# Substitutions in a minibinder against Peptidase S24-like

The target is Peptidase S24-like from *Salipiger pallidus*.

Target sequence: MSVEEVTSSTPAGLSRLRPTFPLMGRIRNGGSVEWLSNHEKLQAPGVLCPPGLALDKLEALEVADTSCEPVFSKGDILLYDKSTSSGAPAEMFGHRCVVKDEKGAISIRQIKPTETAGRVNLIALTPNALHELDKAVEWTSRIRLHWPAELVRIKTRTGVQAVKSDEANQEPSPKSDSA

Starting binder: MIEEEFEEYIEEIEKASDKLLFIAIQNAEILIEYYEEEGDKKMAREWKRVYRRLLKKYLERLQ

The two are predicted to dock like this:
């Protein structure tokens, strides 16, 4: 048994690594979701959230512009269920979801029932989006959490950094060159 | 230690705007329910602590 402080030069006391949510896509234009390409996913930073979050069931979307203000700010993270439900089953009614419609468009919506079997109303979550009524959907997934940008941290090769809105005209793009 | 990570998180939130504090309280409540359903009593207890601390802070701001 040694009293030497041989580990003082190594941050071994914090060896427990927090897992990251995979960043899957970005939200623009009031609620439209654009998935990252396979190439972008390989290069995307992991999204660190506050401690204790279970990451094996959730995925992340980043709000990438200001079009969702005041409901969501640029840089905010929405966490949604990795698994999807076919269509929009009744348990989705009233909830905010990631939705793929029959034409393949993906958006964030509140789901409301309609009188027509197999169809739902896709209610805008933000003031800059329009409601879409009486729509068939391919799948839905519940949005579980909203993390404000001020609390979001990302994992890069150089360490953990807070996610901030860049004031430069560069969006979070494949060419990440922000000072 | 995970307790230190939670404390750092709480301290950061306690300095934040009312909007952020309110959202963080809602998220803590969601996470309590999530971990209770998962059977993770330790994480549920930690998020209950977060919830209580942030709610107390929020109520203090209303005075």
């Amino acid at each position: 048994m040694s009293v030497e402080e041989v580990t003082s030069s190594t941050p071994a006391g914090l060896s427990r690594l927090r897992p990251t949510f995979p960043l899957m896509g970005r939200i623009r234009n009031g609620g439209s979701v654009e998935w990252l390409s396979n190439h972008e996913k390989l290069q995307a930073p992991g999204v660190l959230c506050p401690p204790g979050l279970a990451l094996d069931k959730l995925e992340a979307l980043e709000v990438a512009d200001t079009s969702c203000e005041p409901v969501f700010s640029k840089g905010d993270i929405l966490l949604y269920d990795k698994s999807t439900s076919s269509g929009a089953p009744a348990e989705m009614f009233g909830h905010r979801c990631v939705v793929k419609d029959e034409k393949g468009a993906i958006s964030i919506r509140q789901i409301k029932p309609t009188e027509t079997a197999g169809r739902v109303n896709l209610i805008a979550l933000t003031p800059n989006a329009l409601h879409e009524l009486d729509k068939a959907v391919e799948w839905t997934s519940r949005i579980r959490l909203h993390w404000p940008a001020e609390l979001v941290r990302i994992k890069t090769r150089t360490g953990v950094q807070a996610v901030k809105s860049d004031e430069a005209n560069q969006e979070p793009s494949p060419k990440s060159d922000s000072a | 230690m995970i307790e230190e990570e939670f404390e750092e998180y709480i301290e950061e939130i306690e300095k934040a705007s009312d909007k952020l504090l309110f959202i963080a309280i809602q998220n803590a409540e969601i996470l309590i329910e999530y971990y209770e359903e998962e059977g993770d009593k330790k994480m549920a207890r930690e998020w209950k602590r977060v919830y209580r601390r942030l709610l107390k802070k929020y109520l203090e701001r209303l005075q």

All structures and binding outcomes here are computed, not measured.

## Leu31Tyr, Tyr34Glu and Trp47Met

In binder helix 2, Leu31 rests against target Leu53, Leu145 and Trp147, while Tyr34 and helix 3's Trp47 only graze the target. Replacing all three is predicted to be deleterious. No reliable complex emerges, so contacts cannot explain why.

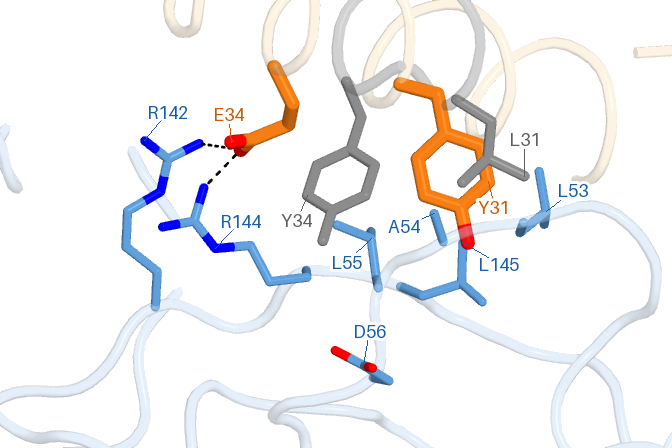
Leu31Tyr and Tyr34Glu near target Leu53 and Leu145, with old side chains gray, new ones orange and target residues blue. Each close-up shows one of several predicted models, with close polar atoms joined by dashes; some don't hold up in repeat predictions, and the text doesn't count them.

## Phe6Tyr

Phe6, in binder helix 1, lies against target Pro51. Adding a hydroxyl is predicted to be neutral. Tyrosine keeps the same contact, and the starting sequence remains the working design.

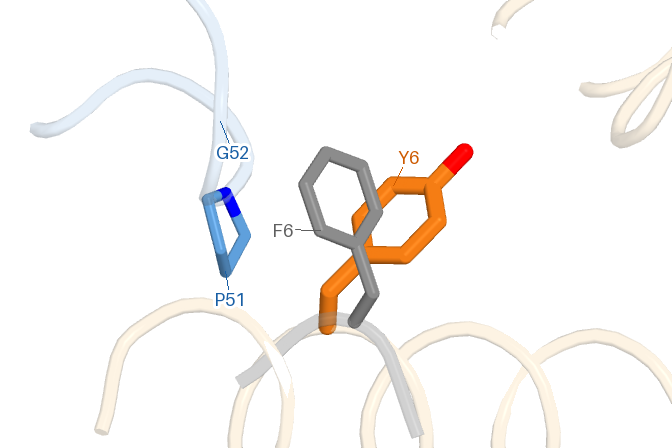
Phe6Tyr beside target Pro51 and Gly52.

## Phe6Ile and Glu12Asp

This variant changes the same phenylalanine and shortens Glu12, a helix 1 residue with no stable partner. Predicted binding is essentially unchanged. Ile6 still meets target Pro51, suggesting that an aromatic ring is dispensable, and Asp12 touches target Ile154.

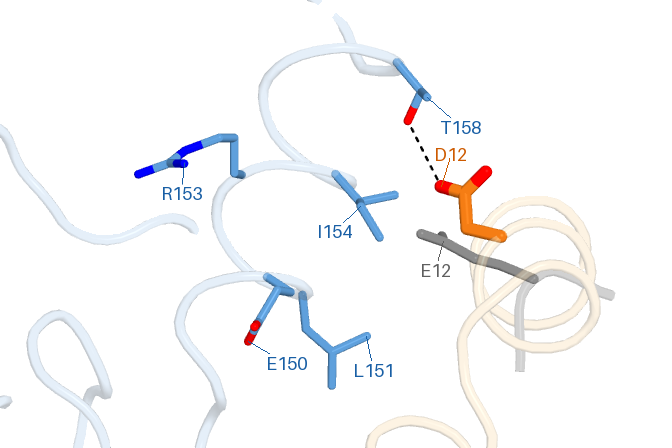
Glu12Asp near target Arg153 and Ile154.

## Asn27Met and Glu38Trp

In helix 2, Asn27 contacts target Leu145 and Trp147 and hydrogen-bonds to the His146 backbone, while Glu38 forms a salt bridge with target Lys57. The calculation is indifferent to this pair, which is not retained. The binder shifts, setting Met27 against target Trp147, Pro148 and Leu151. New nonpolar packing may offset the lost polar bonds.

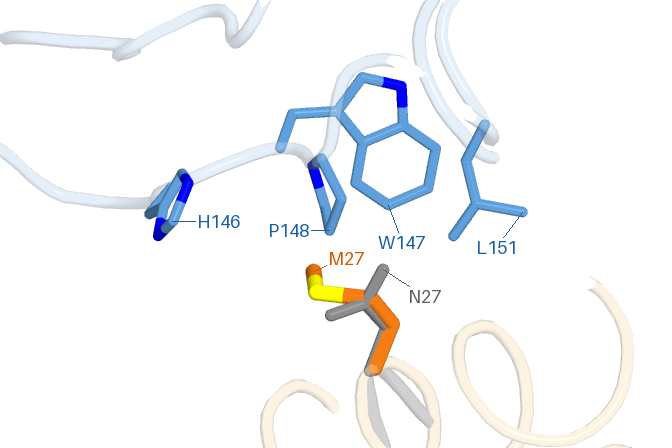
Asn27Met near target Trp147 and Pro148, with the old binder overlaid on the new pose.

## Leu20Ser

Leu20, early in helix 2, leans on target Glu150 and Leu151. With serine, predicted binding is much stronger, and this becomes the working design.

Ser20 touches both residues and target Pro148, and hydrogen-bonds to Glu150. Binder Ser17 also gains hydrogen bonds to that glutamate. A small hydroxyl side chain probably suits the carboxylate better than a bulky hydrocarbon, and may let the binder's loop approach.

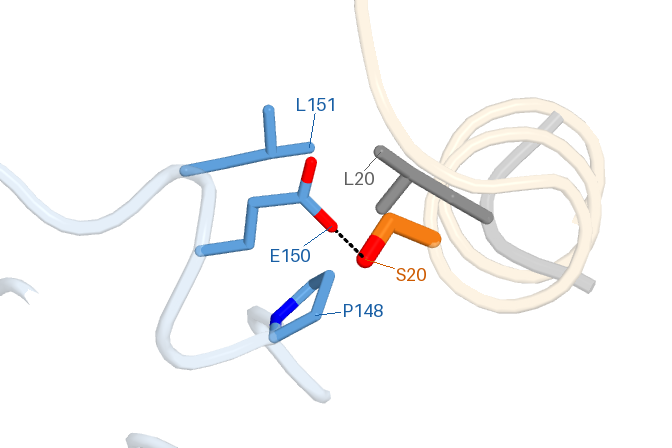
Leu20Ser beside target Pro148, Glu150 and Leu151.

## Ile2Leu and Glu38Arg

Binder Ile2, in helix 1, only brushes target Gly52, and Glu38 now has no lasting contact. The substitutions are expected to leave affinity about the same and are dropped. Neither new residue engages the target, which likely explains this.

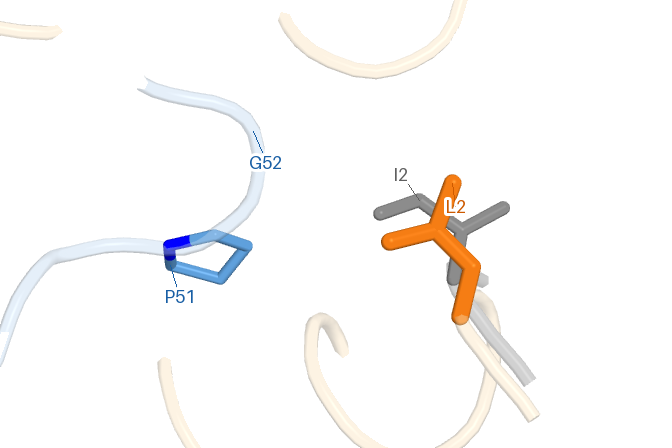
Ile2Leu near target Pro51 and Gly52.

## Ala24Met and Leu54Ile

Ala24, in helix 2, scarcely reaches target Leu151, and Leu54, in helix 3, makes no consistent contact. The calculation strongly favors this variant, and both substitutions join the working design.

Met24 extends across target Trp147, Pro148 and Leu151, plausibly filling hydrophobic space that alanine leaves empty. Binder Tyr9 gains a hydrogen bond to target Trp147, and binder Lys19 a salt bridge to target Glu69. Ile54 stays off the interface, so methionine is the likelier cause, though it is not tested alone.

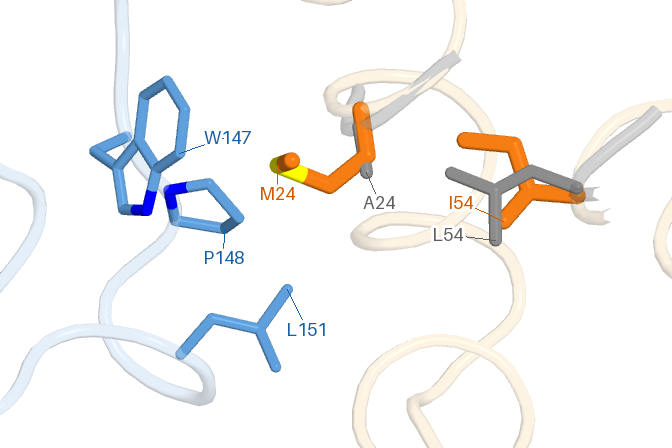
Ala24Met and Leu54Ile, with target Trp147, Pro148 and Leu151.

## Glu5His and Tyr35Ile

Glu5, in helix 1, touches target Leu14, and Tyr35, in helix 2, hydrogen-bonds to the backbone of target Gly52. Replacing them is expected to reduce affinity. Isoleucine cannot make that bond, His5 hardly reaches the target, and binder Tyr9 loses its contact with target Pro50 and its bond to Trp147. Any of these losses could contribute.

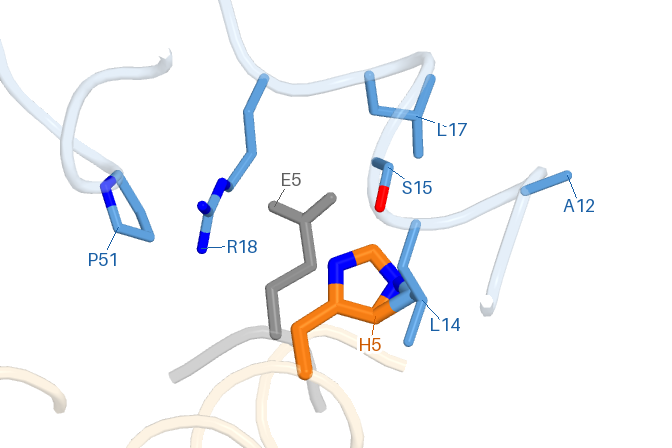
Glu5His near target Leu14, Arg18 and Pro51.

## Leu31Trp

In the working design, Leu31 contacts target Leu145. Tryptophan here is strongly disfavored by the calculation. It reaches target Leu53, Leu58 and Arg144 as well, but binder Met24 and Asn27 lose target Trp147, and binder Ile30 loses Leu145. The large ring seems to pry helix 2 away from more valuable packing.

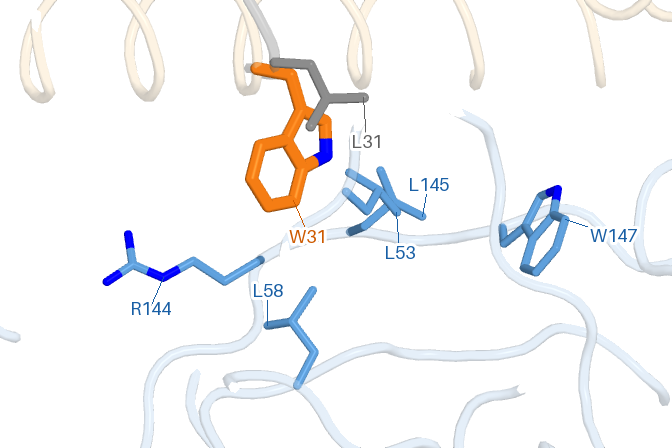
Leu31Trp among target Leu53, Leu58, Arg144 and Leu145.

## Glu8Gln, Glu12Tyr and Ala16Lys

In helix 1, Glu8 skims the target around Pro11, while Glu12 now pairs with target Arg153. Both Glu12 and the binder's loop residue Ala16 touch target Leu151. The combination is predicted to be neutral and is not kept. Tyr12 hydrogen-bonds to Arg153, perhaps compensating for the lost salt bridge, and Lys16 adds contact with target Glu150.

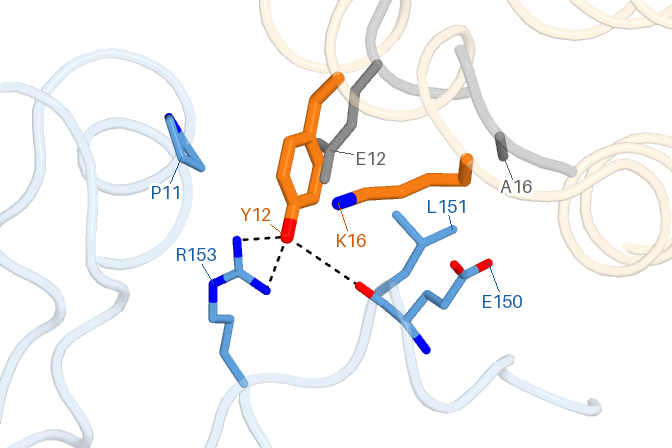
Glu12Tyr and Ala16Lys near target Glu150, Leu151 and Arg153.

## Lys19Met and Asn27His

In helix 2, Lys19 pairs with target Glu69 and hydrogen-bonds to Ser73 and the Pro70 backbone, while Asn27 bonds to the backbone of target His146. By the model, this variant is far less likely to bind. It has no dependable pose, so disruption of those polar bonds is only a possible explanation.

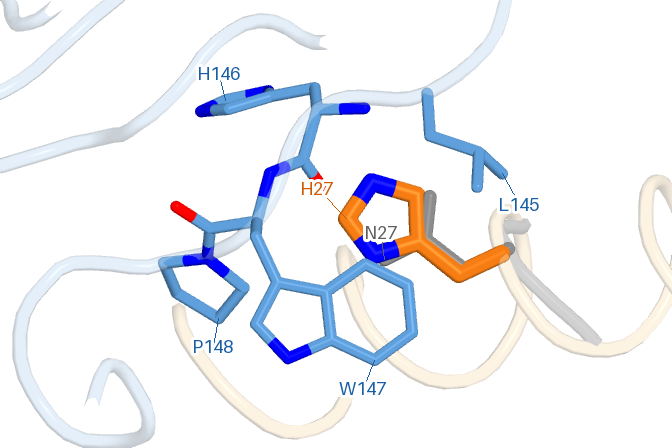
Asn27His near target His146 and Trp147, with the variant overlaid on the earlier design's pose.

## Tyr9Val and Ile30Phe

Tyr9, in helix 1, covers target Pro50, Pro51 and Trp147 and hydrogen-bonds to the last. Ile30, in helix 2, meets target Leu145. Predicted binding is weaker with these substitutions. Val9 retains only Pro51, while Phe30 adds target Arg144, so losing tyrosine's reach and hydroxyl is the likelier cost.

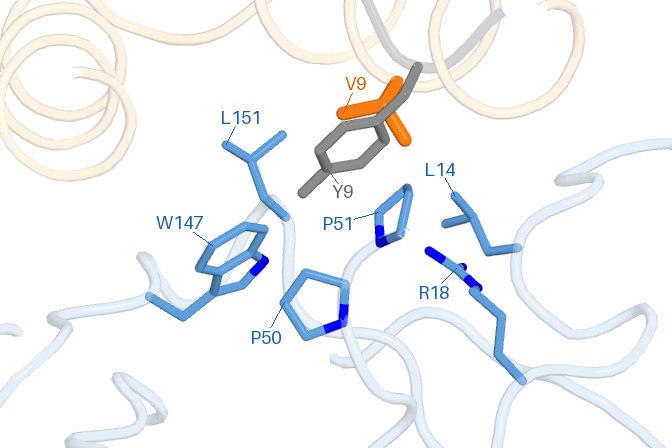
Tyr9Val near target Pro50, Pro51 and Trp147.

## Glu5Lys, Glu8Ala and Ala16Leu

Binder Glu5 and Ala16 contact target Leu14 and Leu151, respectively, and binder Glu8 is peripheral. The model sees little difference, so the working design stands. Leu16 adds target Glu150, while Lys5 and Ala8 make little or no contact. Small gains and losses may cancel.

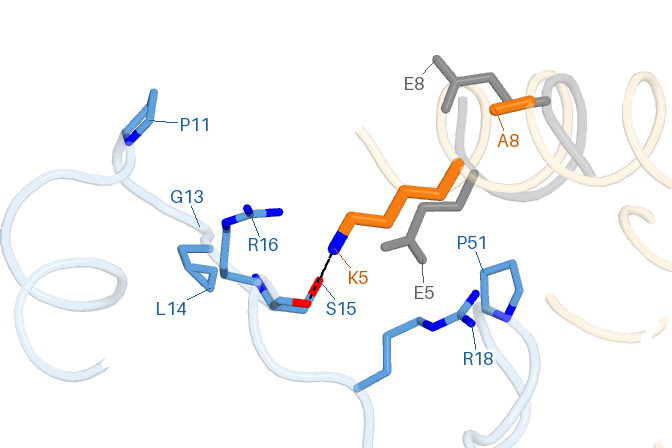
Glu5Lys and Glu8Ala near target Pro11, Leu14 and Arg18.

## Ile23Ser, Asn27Arg and Leu31Ala

Ile23, Asn27 and Leu31 line one face of helix 2, along target Leu145 to Pro148. Changing them together is predicted to be highly deleterious. The model cannot place the binder reliably. Trimming two nonpolar side chains while inserting a long, charged one may spoil this face's fit.

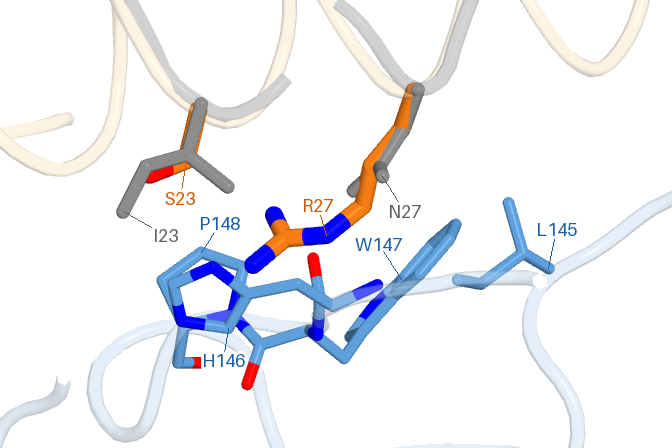
Asn27Arg and Ile23Ser near target Leu145 to Pro148, with the variant overlaid on the earlier design's pose.

## Glu12Trp and Leu31Asp

Binder Glu12 contacts target Leu151 and pairs with Arg153, while binder Leu31 rests on target Leu145. This variant is expected to reduce affinity sharply. The binder shifts, Trp12 meets Arg153 without a salt bridge, and Asp31 loses Leu145. Binder Tyr9, Ile13 and Met24 also lose interactions. A charge beside nonpolar target residues is probably costly, though neither substitution is isolated.

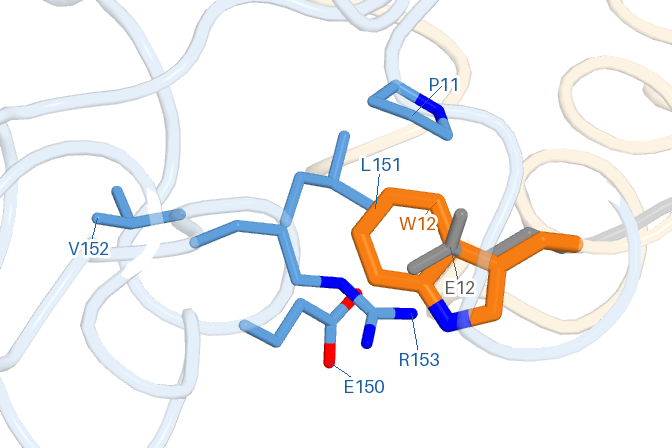
Glu12Trp near target Leu151 and Arg153.

## Glu12Ile, Met24Gln and Ile25Val

Binder Glu12 pairs with target Arg153, and Met24 spans target Trp147, Pro148 and Leu151, while its neighbor Ile25 has no regular partner. Predicted binding is much weaker after these substitutions. Gln24 loses Pro148, and the salt bridges to target Arg153 and Glu69 disappear. A polar amide likely suits this patch poorly, but the lost charge pairs may matter too.

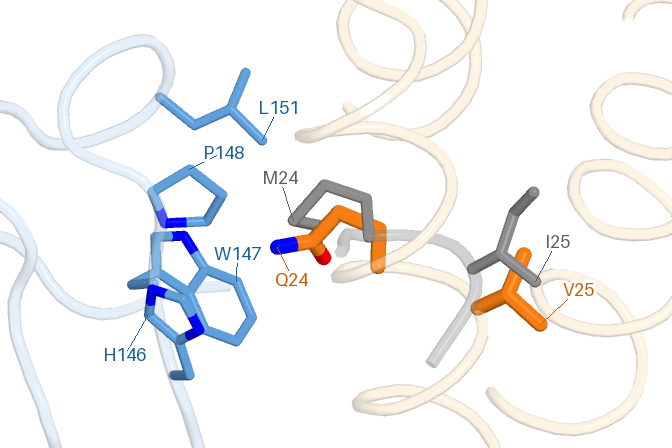
Met24Gln and Ile25Val, with target Trp147, Pro148 and Leu151.

## Ala16Leu, Ile23Gln and Met43Leu

In the loop, Ala16 touches target Leu151. Ile23, in helix 2, lies against target His146 and Pro148, and Met43, in helix 3, meets target Gly52. The variant is predicted to be beneficial, and all three substitutions enter the working design.

Gln23 hydrogen-bonds to both the backbone and side chain of His146, Leu16 adds target Glu150, and Leu43 keeps Gly52. Since Ala16Leu also appears in a neutral variant, glutamine's new bonds are an attractive explanation, but an unproven one.

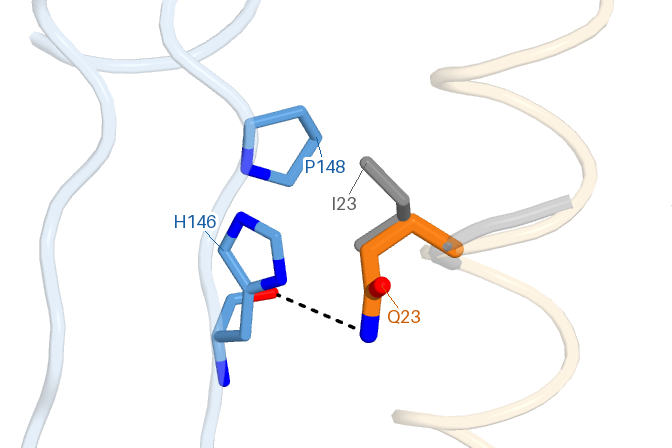
Ile23Gln beside target His146 and Pro148.

## Glu5Met and Leu16Gln

Binder Glu5 now forms a salt bridge with target Arg18 and touches Pro51, while Leu16 rests on target Glu150 and Leu151. The calculation disfavors this pair. Met5 contacts target Leu14, Arg18 and Pro51 but cannot pair charges, and Gln16 keeps leucine's partners with a more polar side chain. Either change could be responsible.

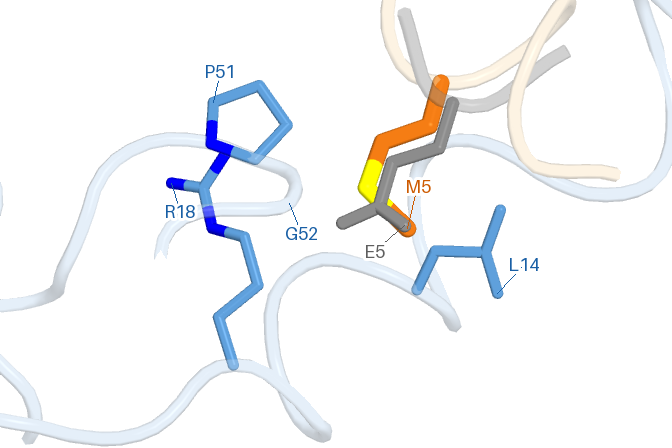
Glu5Met near target Leu14, Arg18 and Pro51.

## What this target wants from a binder

The best design carries Ala16Leu, Leu20Ser, Ile23Gln, Ala24Met, Met43Leu and Leu54Ile. Its predicted binding is far stronger than the starting binder's, and its interface is modelled with confidence.

Final sequence: MIEEEFEEYIEEIEKLSDKSLFQMIQNAEILIEYYEEEGDKKLAREWKRVYRRILKKYLERLQ

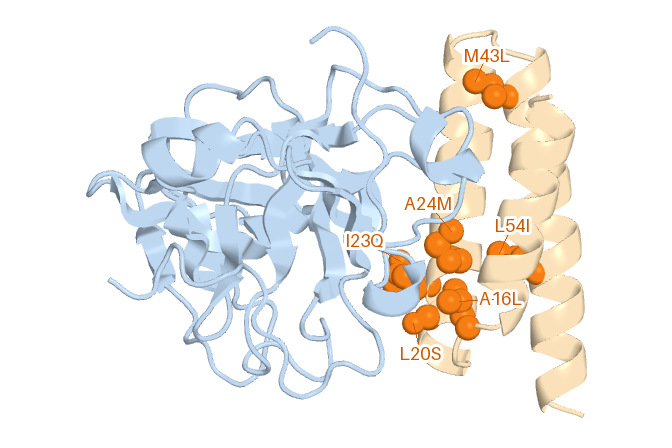
The final complex, with the target pale blue, the binder pale orange and substituted side chains as orange spheres.

The predictions favor nonpolar coverage of target Leu145, Trp147, Pro148 and Leu151, with a long, flexible side chain at binder position 24 and a medium aliphatic one at 31. Tyrosine at 9 links this patch to target Pro50 and Pro51.

Around that core, they favor matched polar groups: a small hydroxyl at 20 for target Glu150, amides at 23 and 27 for target His146, lysine at 19 for target Glu69, and possibly glutamate at 5 and tyrosine at 35 for target Arg18 and Gly52. Binder positions 2, 6, 8 and 38 tolerate the substitutions tried.

The clearest thing to avoid is a bulky ring at 31. Combined variants also argue against a charge at 31, a polar residue at 24, a short one at 9, and replacing Lys19 and Asn27 together.